The target is a YodL-like protein from Bacillota: MNGIQIKNNLILYYGNTAGYIDKGRAIVDPMFQNKELSAYLTENKGLELEWRNGTFSCLAEGKLDTEGNLQVLKRCRIHQLKPNTDIMMRFIGYDELTEQFGEPDPANYRIVYDGEVETNDLEELFAKFNLDDPPGYEGHSLSMSDIVELYDEGGSTFHYVDHRGFKEISFQPPEQELHQGPAMNM

The starting design is a 69-residue minibinder: GPLEEYLREYMEIIKEQREELTVKNFRLILKVLRRLRSSDMYSQKFKRVVDEGIEEVTKMLEEKIKELN

Predicted structure:
Amino acid sequence: MNGIQIKNNLILYYGNTAGYIDKGRAIVDPMFQNKELSAYLTENKGLELEWRNGTFSCLAEGKLDTEGNLQVLKRCRIHQLKPNTDIMMRFIGYDELTEQFGEPDPANYRIVYDGEVETNDLEELFAKFNLDDPPGYEGHSLSMSDIVELYDEGGSTFHYVDHRGFKEISFQPPEQELHQGPAMNM
Amino acid sequence: GPLEEYLREYMEIIKEQREELTVKNFRLILKVLRRLRSSDMYSQKFKRVVDEGIEEVTKMLEEKIKELN
């Protein structure tokens, strides 16, 4: 059984991540279906076995974490106020911004980062970009009044860094900046 | 760090614009600084710079209020 292992809830079949364990179930890609693997999982490990198409590709692409939770990793752009904007816009909360200046205006912002991230959790992203700037980051540390854009081939979502948490907003940066990522709705 | 420098720049610009800023503007600036100070998301080093800013803005606000009375 040296070629079959369970490590961190992942089922490894001769060096391939074939499946994962979810609440006593072994979810395994049918491309690995065979008697050796089935016996190992059901008889040796006592797991319920479910064959699920696409499991291998999801795990290989990082769309599932080690607990089998779906994780659709997105790309991230950080937008920050241009240096010459009204000083009253800096560090301001969303409610105060909209009261005094209206909705966030893309003309006041520039992209200071565009890259991959290891999480879609906004709080984790804030902690990372507030503490340690990744390569290619060209702004100040992430702070209140900045905008976090998460995007993939399906489009973008925009999140204003508020005094507590994030406010999802409608925000459409100039077209040339959008072409750095996936095309907007077609 | 870079965020402390950004905050110091913010404070210098406020000082440069103090004659143009209103009482309402200074009250909002204090609200902003107090939110930064109370947040768990920012370092103690940054918060020490925030504390300096709160003191400075408080004085500017007091002076602005006296000018109106």
């Amino acid at each position: 059984m040296n070629g079959i292992q369970i490590k961190n809830n992942l089922i490894l079949y001769y060096g391939n991540t074939a499946g994962y364990i979810d609440k006593g179930r072994a979810i395994v890609d049918p491309m690995f279906q065979n008697k050796e693997l089935s016996a190992y999982l059901t008889e040796n490990k006592g797991l319920e076995l479910e064959w699920r198409n696409g499991t291998f590709s999801c795990l290989a692409e990082g769309k599932l974490d080690t607990e089998g939770n779906l994780q659709v990793l997105k790309r991230c752009r950080i937008h920050q106020l241009k240096p010459n904007t009204d000083i009253m816009m800096r560090f301001i909360g969303y409610d105060e911004l909209t009261e005094q200046f209206g909705e966030p205006d893309p003309a006041n912002y520039r992209i200071v980062y565009d890259g991959e991230v290891e999480t879609n959790d906004l709080e984790e992203l804030f902690a990372k970009f507030n503490l340690d700037d990744p390569p290619g980051y060209e702004g100040h540390s992430l702070s209140m009044s900045d905008i976090v854009e998460l995007y993939d081939e399906g489009g973008s979502t925009f999140h204003y860094v508020d005094h507590r948490g994030f406010k999802e907003i409608s925000f459409q940066p100039p077209e040339q900046e959008l072409h750095q990522g996936p095309a907007m709705n077609m | 760090g870079p965020l402390e420098e950004y905050l110091r720049e913010y404070m210098e610009i406020i000082k440069e614009q103090r004659e143009e800023l209103t009482v309402k503007n200074f009250r909002l600036i204090l609200k902003v600084l107090r939110r930064l100070r109370s947040s768990d998301m920012y370092s103690q080093k940054f918060k020490r710079v925030v504390d300096e800013g709160i003191e400075e803005v408080t004085k500017m606000l007091e002076e602005k209020i006296k000018e109106l009375n």

The site on the target combines helices and loops. At one side is a largely hydrophobic patch made of Ile87, Met88 and Phe91, flanked by the charged Arg90 and Glu96. Nearby lie Phe126, a loop running from Gly139 to Met144, and His163. The binder covers this surface with two helices and a loop that follows the second. Throughout, residues numbered up to 69 belong to the binder, and those with higher numbers belong to the target.

Each design makes one mutation in the running best, which at first is the starting design. All structures and outcomes here are computed from models of the interface, and none is measured.

Introducing Leu7Val into the binder sharply decreases its predicted affinity for the target. Leu7 sits in the first helix, against the target's Phe91. Valine still touches that ring, but farther away the binder's Tyr42 loses its contact with Ser143 and its hydrogen bond to the Met144 backbone. A shorter, β-branched side chain may change how the helix seats, with effects across the interface.

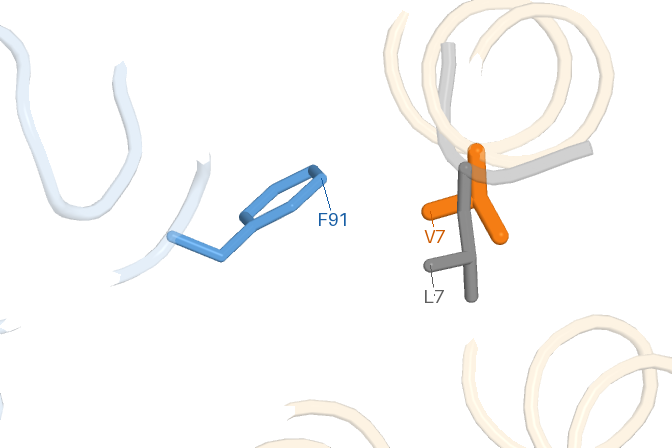
Leu7Val beside the target's Phe91, with the old side chain in gray, the new one in orange and target residues in blue. These views use one predicted model apiece and draw its polar contacts as dashes; the discussion ignores those that don't recur across predictions.

For the binder carrying Tyr6Gln, the modelled association is strongly disfavored relative to the running best. Tyr6, also in the first helix, lies against the target's Arg90, Phe91 and His140. The glutamine variant cannot be placed reliably, so its contacts are unknown. A broad aromatic ring plausibly bridges those residues in a way that a flexible amide cannot.

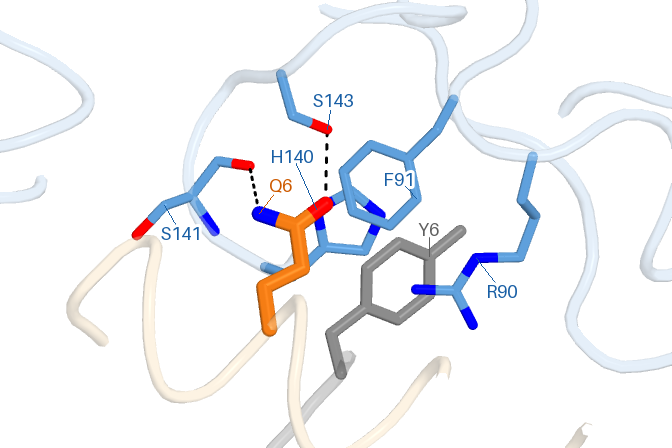
Tyr6Gln with the target's Arg90, Phe91, His140, Ser141 and Ser143.

Leu3Gln greatly impairs predicted binding. Near the start of the first helix, Leu3 rests against the target's Ser141 and Ser143. Glutamine instead reaches Asn130 and forms a hydrogen bond, while Leu7 comes away from Phe91 and Tyr42 from Phe126 and Ser143. The new polar contact seems a poor trade for that packing.

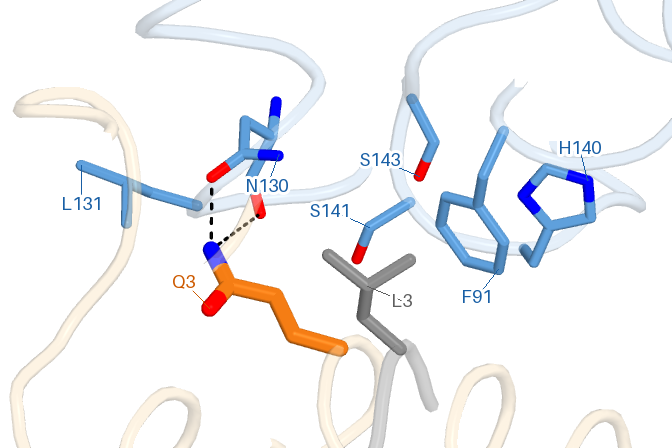
Leu3Gln among target residues including Asn130, His140, Ser141 and Ser143.

Tyr6Arg is, by the prediction, a probable large impairment. Again the model gives no trustworthy arrangement of the complex. Arginine is long and has a flat tip, but it removes the aromatic ring and would bring a positive charge near the target's Arg90. The lost ring is what both mutations here share, making it the simpler explanation.

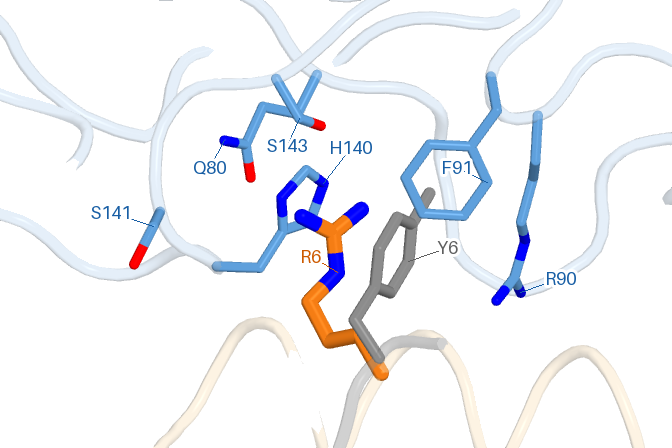
Tyr6Arg laid onto the earlier design's pose, near the target's Arg90, Phe91 and His140.

Putting Tyr10Val into the binder lowers its computed affinity by a wide margin. One helical turn beyond Tyr6, Tyr10 spans the target's Ile87, Arg90 and Phe91, whereas valine reaches only Ile87. The neighbors shift too: Tyr6 exchanges its packing against Arg90 for a hydrogen bond, and Glu9 loses its salt bridge to the same arginine. The large ring probably helps organize this whole cluster.

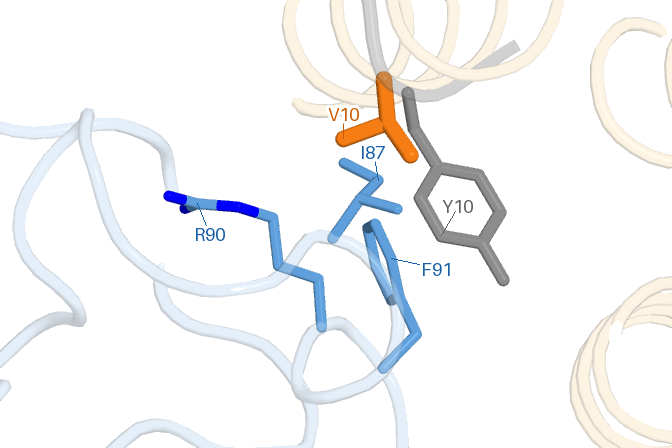
Tyr10Val with the target's Ile87, Arg90 and Phe91.

With Ser39Asn, the predicted association is favored over the running best. Ser39, in the loop after the second helix, has no lasting contact with the target, and asparagine only grazes His163. At the binder's N-terminus, the Gly1 backbone gains hydrogen bonds to Asp133, Gly139 and Ser141. The faint local contact hardly explains the gain, which may come from a small shift in how the binder sits. This design becomes the running best, and Asn39 is carried forward.

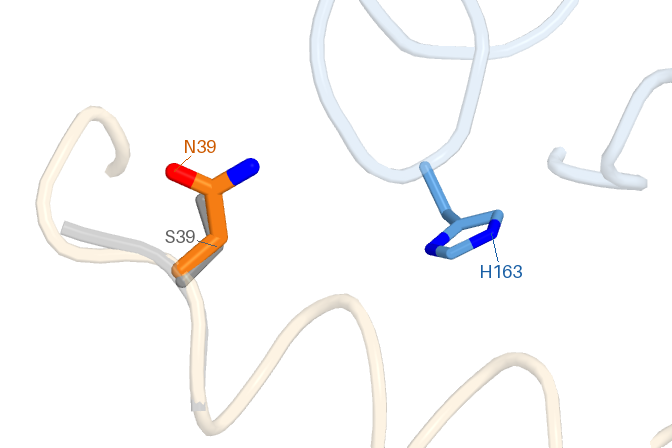
Ser39Asn near the target's His163.

Arg35His weakens binding in the model. From the second helix, Arg35 forms a salt bridge with the target's Glu96 and leans against His163. Histidine keeps the His163 contact but gives up the salt bridge. It is shorter and mostly uncharged at neutral pH, which likely makes it a poorer partner for the glutamate.

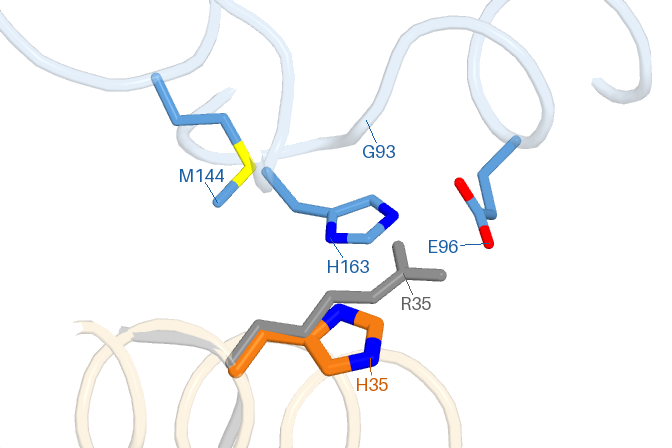
Arg35His with the target's Gly93, Glu96, Met144 and His163.

Leu7Met comes out of the calculation as a probable wash. Methionine meets the target's Phe91 just as leucine does, and Leu7 stays in the running best. Set beside the valine result, this suggests that the position needs a nonpolar side chain with enough reach, though its exact shape can vary.

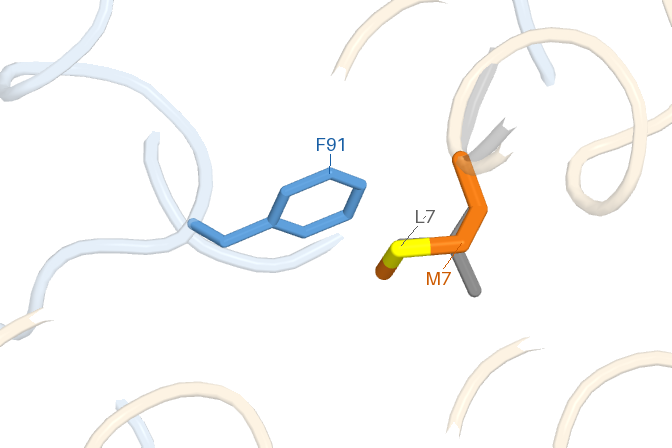
Leu7Met beside the target's Phe91.

Introducing Gly1Lys leaves predicted affinity about unchanged. Gly1 uses its backbone to hydrogen bond with the target's Asp133, Gly139 and Ser141. Lysine keeps the backbone pairing with Gly139 and Ser141 and adds contact with His140, but the bond to Asp133 goes, as does the salt bridge between Glu9 and Arg90. The gains and losses may roughly cancel, and glycine stays.

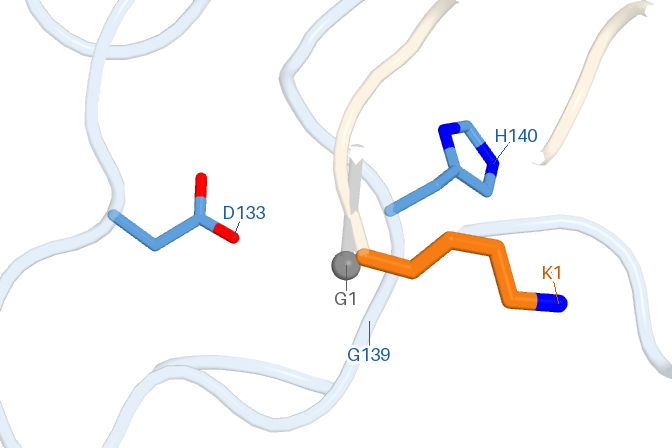
Gly1Lys with the target's Asp133, Gly139 and His140.

For the binder carrying Asn25Val, the computed association is far less favorable than for the running best. Asn25, early in the second helix, sits snugly against the target's Met88, which valine only brushes. Farther along, Leu28 and Lys31 lose their contacts with Glu96, and Leu36 loses Met144. A greasier residue might seem a natural match for methionine, but valine's branching close to the backbone may unsettle the helix's fit.

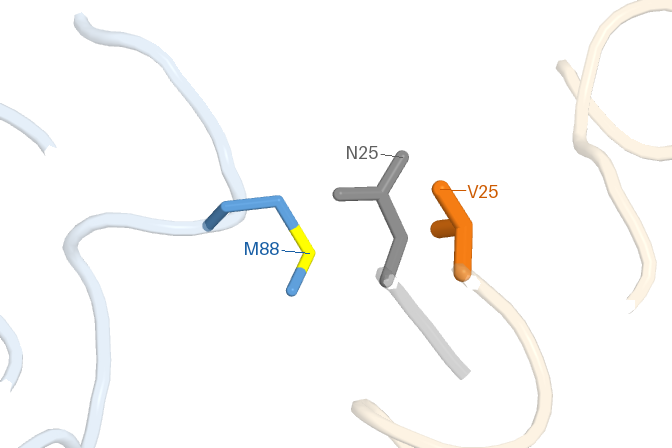
Asn25Val beside the target's Met88.

Leu3Asn severely impairs modelled binding. In the running best, Leu3 contacts the target's His140, Ser141 and Ser143. Asparagine stays against Ser141 and hydrogen bonds to Asn130 and Ser143. Tyr6 also gains a hydrogen bond to His140, while Leu36 loses Met144. As with glutamine, extra hydrogen bonds fail to make up for leucine, perhaps because polar groups must shed water to form them.

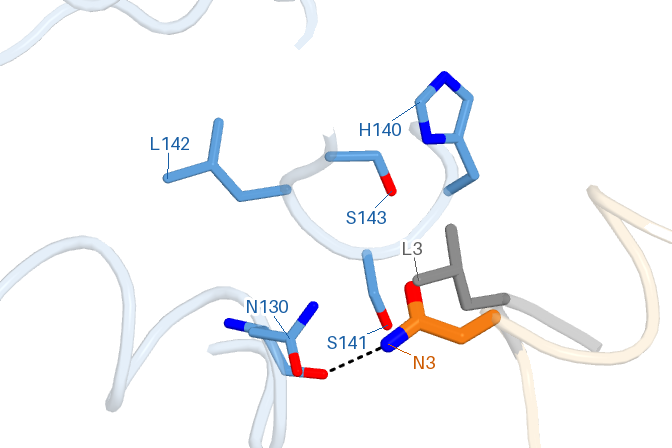
Leu3Asn with the target's Asn130 and the stretch from His140 to Ser143.

Leu21Lys is a probable improvement in predicted binding. Leu21, in the loop between the helices, makes only glancing contact with the target's Met88. Lysine settles against that methionine, and the binder's Ile14 gains contact with Ile87. No salt bridge appears, so the benefit may come from lysine's long hydrocarbon stem, which can cover a nonpolar surface while its charged tip stays in water. Lys21 joins Asn39 in the running best.

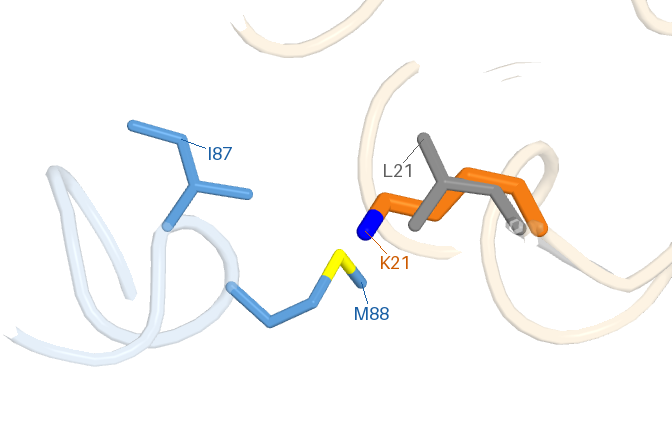
Leu21Lys with the target's Ile87 and Met88.

Bringing Glu9Asp into the binder makes little difference to its expected affinity. Glu9, in the first helix, forms a salt bridge with the target's Arg90, and the shorter aspartate does too. The flexible arginine can presumably accommodate either length. Glu9 is retained.

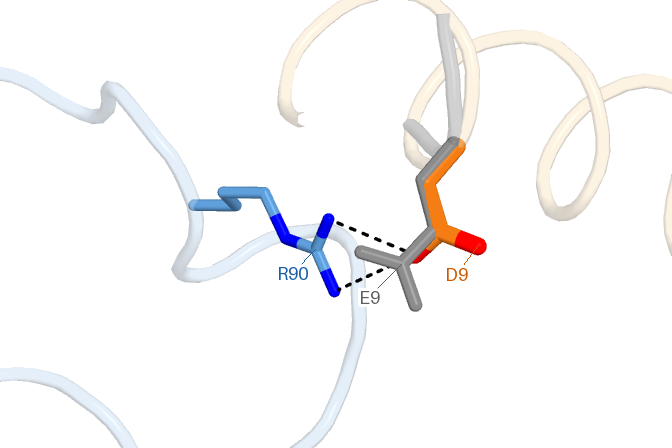
Glu9Asp beside the target's Arg90.

With Asn25Asp, the modelled association is on par with the running best. Aspartate has nearly the same shape as asparagine and keeps the contact with the target's Met88. Since a new charge is tolerated where valine is not, shape seems to matter more than charge here. Asn25 stays.

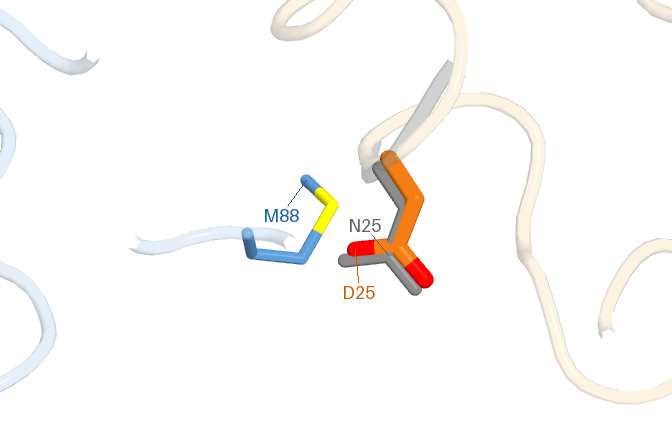
Asn25Asp beside the target's Met88.

Val32Ser improves predicted binding. In the middle of the second helix, Val32 presses against the target's Phe91. Serine replaces that contact with a hydrogen bond to the Phe91 backbone. Leu28 also gains contact with Gln100, and the Ser38 backbone hydrogen bonds to Arg164. A small hydroxyl may satisfy a backbone group that valine cannot, while letting the helix settle against more of the target. Ser32 is carried into the new running best.

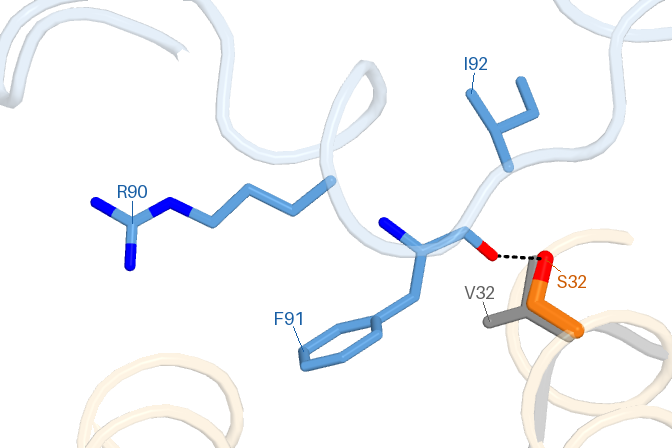
Val32Ser with the target's Arg90, Phe91 and Ile92.

Arg35Pro is computed to be a probable major impairment. Like histidine, proline keeps contact with the target's His163 and loses the salt bridge to Glu96. It also lacks the backbone NH that a helix needs, which may explain the larger penalty and the widespread rearrangement. Leu3 loses His140, Lys21 loses Met88, and Leu36 loses Phe91. Lys24 gains a hydrogen bond to Gln100 and Glu20 reaches Ile87, but Glu20 also ends up near the like-charged Asp86.

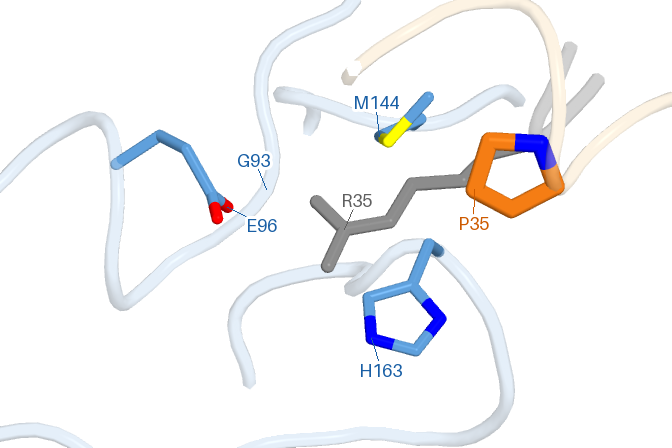
Arg35Pro with the target's Gly93, Glu96, Met144 and His163.

Introducing Leu3Ser greatly reduces predicted affinity. Where leucine fits against the target's His140, Ser141 and Ser143, serine only skims Asn130 and the stretch from Ser141 to Ser143. Met41 gains contact with Glu123, but Lys21 loses Met88. Polar side chains of three sizes have now fared poorly here, suggesting that this spot favors nonpolar bulk despite its polar neighbors.

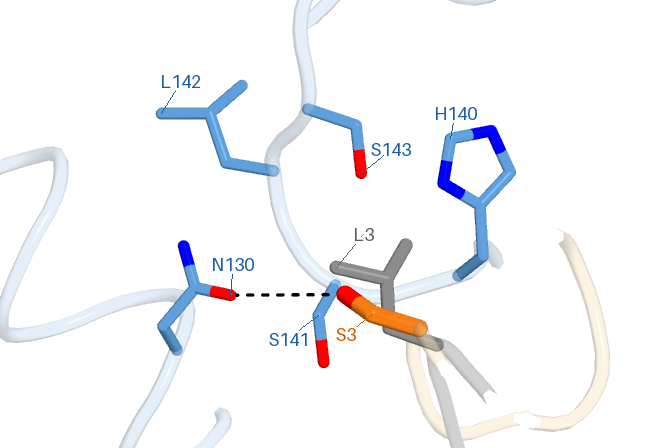
Leu3Ser with the target's Asn130 and the stretch from His140 to Ser143.

For the binder carrying Leu36Ala, the predicted association is disfavored relative to the running best. Late in the second helix, Leu36 touches both Phe91 and Met144 on the target, and alanine keeps only Phe91. Ser32 and Leu33 gain packing against Phe91, and Lys31 against Glu96, but Leu3 loses His140 and Ser143, and Tyr6 loses Arg90. Leucine's length probably helps the binder engage both parts of the site at once.

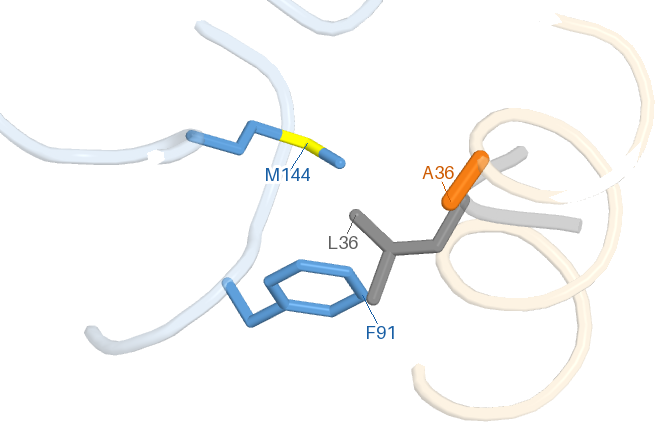
Leu36Ala with the target's Phe91 and Met144.

The best design overall carries Leu21Lys, Val32Ser and Ser39Asn. Its predicted binding is far better than that of the starting design, and its interface is modelled with confidence. In this final structure, Asn39 hydrogen bonds to the backbone of the target's His163.

Its sequence is: GPLEEYLREYMEIIKEQREEKTVKNFRLILKSLRRLRSNDMYSQKFKRVVDEGIEEVTKMLEEKIKELN

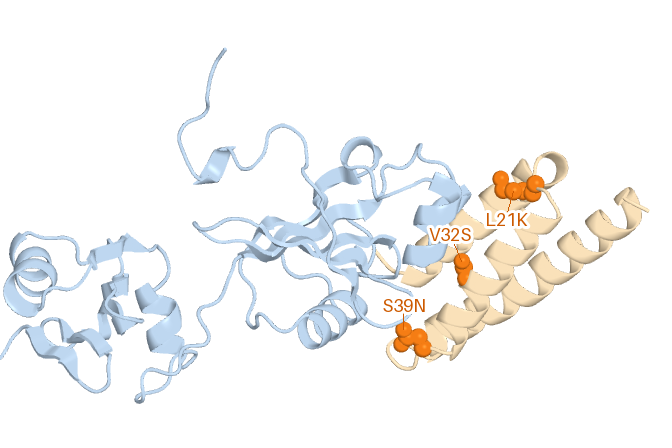
The whole final complex, with the target in pale blue, the binder in pale orange and the side chains that differ from the start as orange spheres.

The predictions favor a binder that surrounds the target's Phe91 with substantial side chains: aromatic rings at positions 6 and 10, leucine or methionine at 7, and a leucine at 36 that also reaches Met144. Leucine is preferred at position 3, against the loop from His140 to Ser143. Around Met88, the models favor lysine at 21 and accept asparagine or aspartate at 25. Met41 and Tyr42 cover the target's Phe126, though neither was varied.

The favored polar residues are a serine at 32 for the Phe91 backbone, an asparagine at 39 near His163, and an arginine at 35 opposite Glu96. Either acidic residue serves at 9, opposite Arg90, and position 1 accepts glycine or lysine. The predictions argue against valine at 7, 10 or 25, shrinking Leu36, losing the ring at 6, and replacing Arg35, especially with proline. They also disfavor polar substitutes for Leu3, even those that add hydrogen bonds.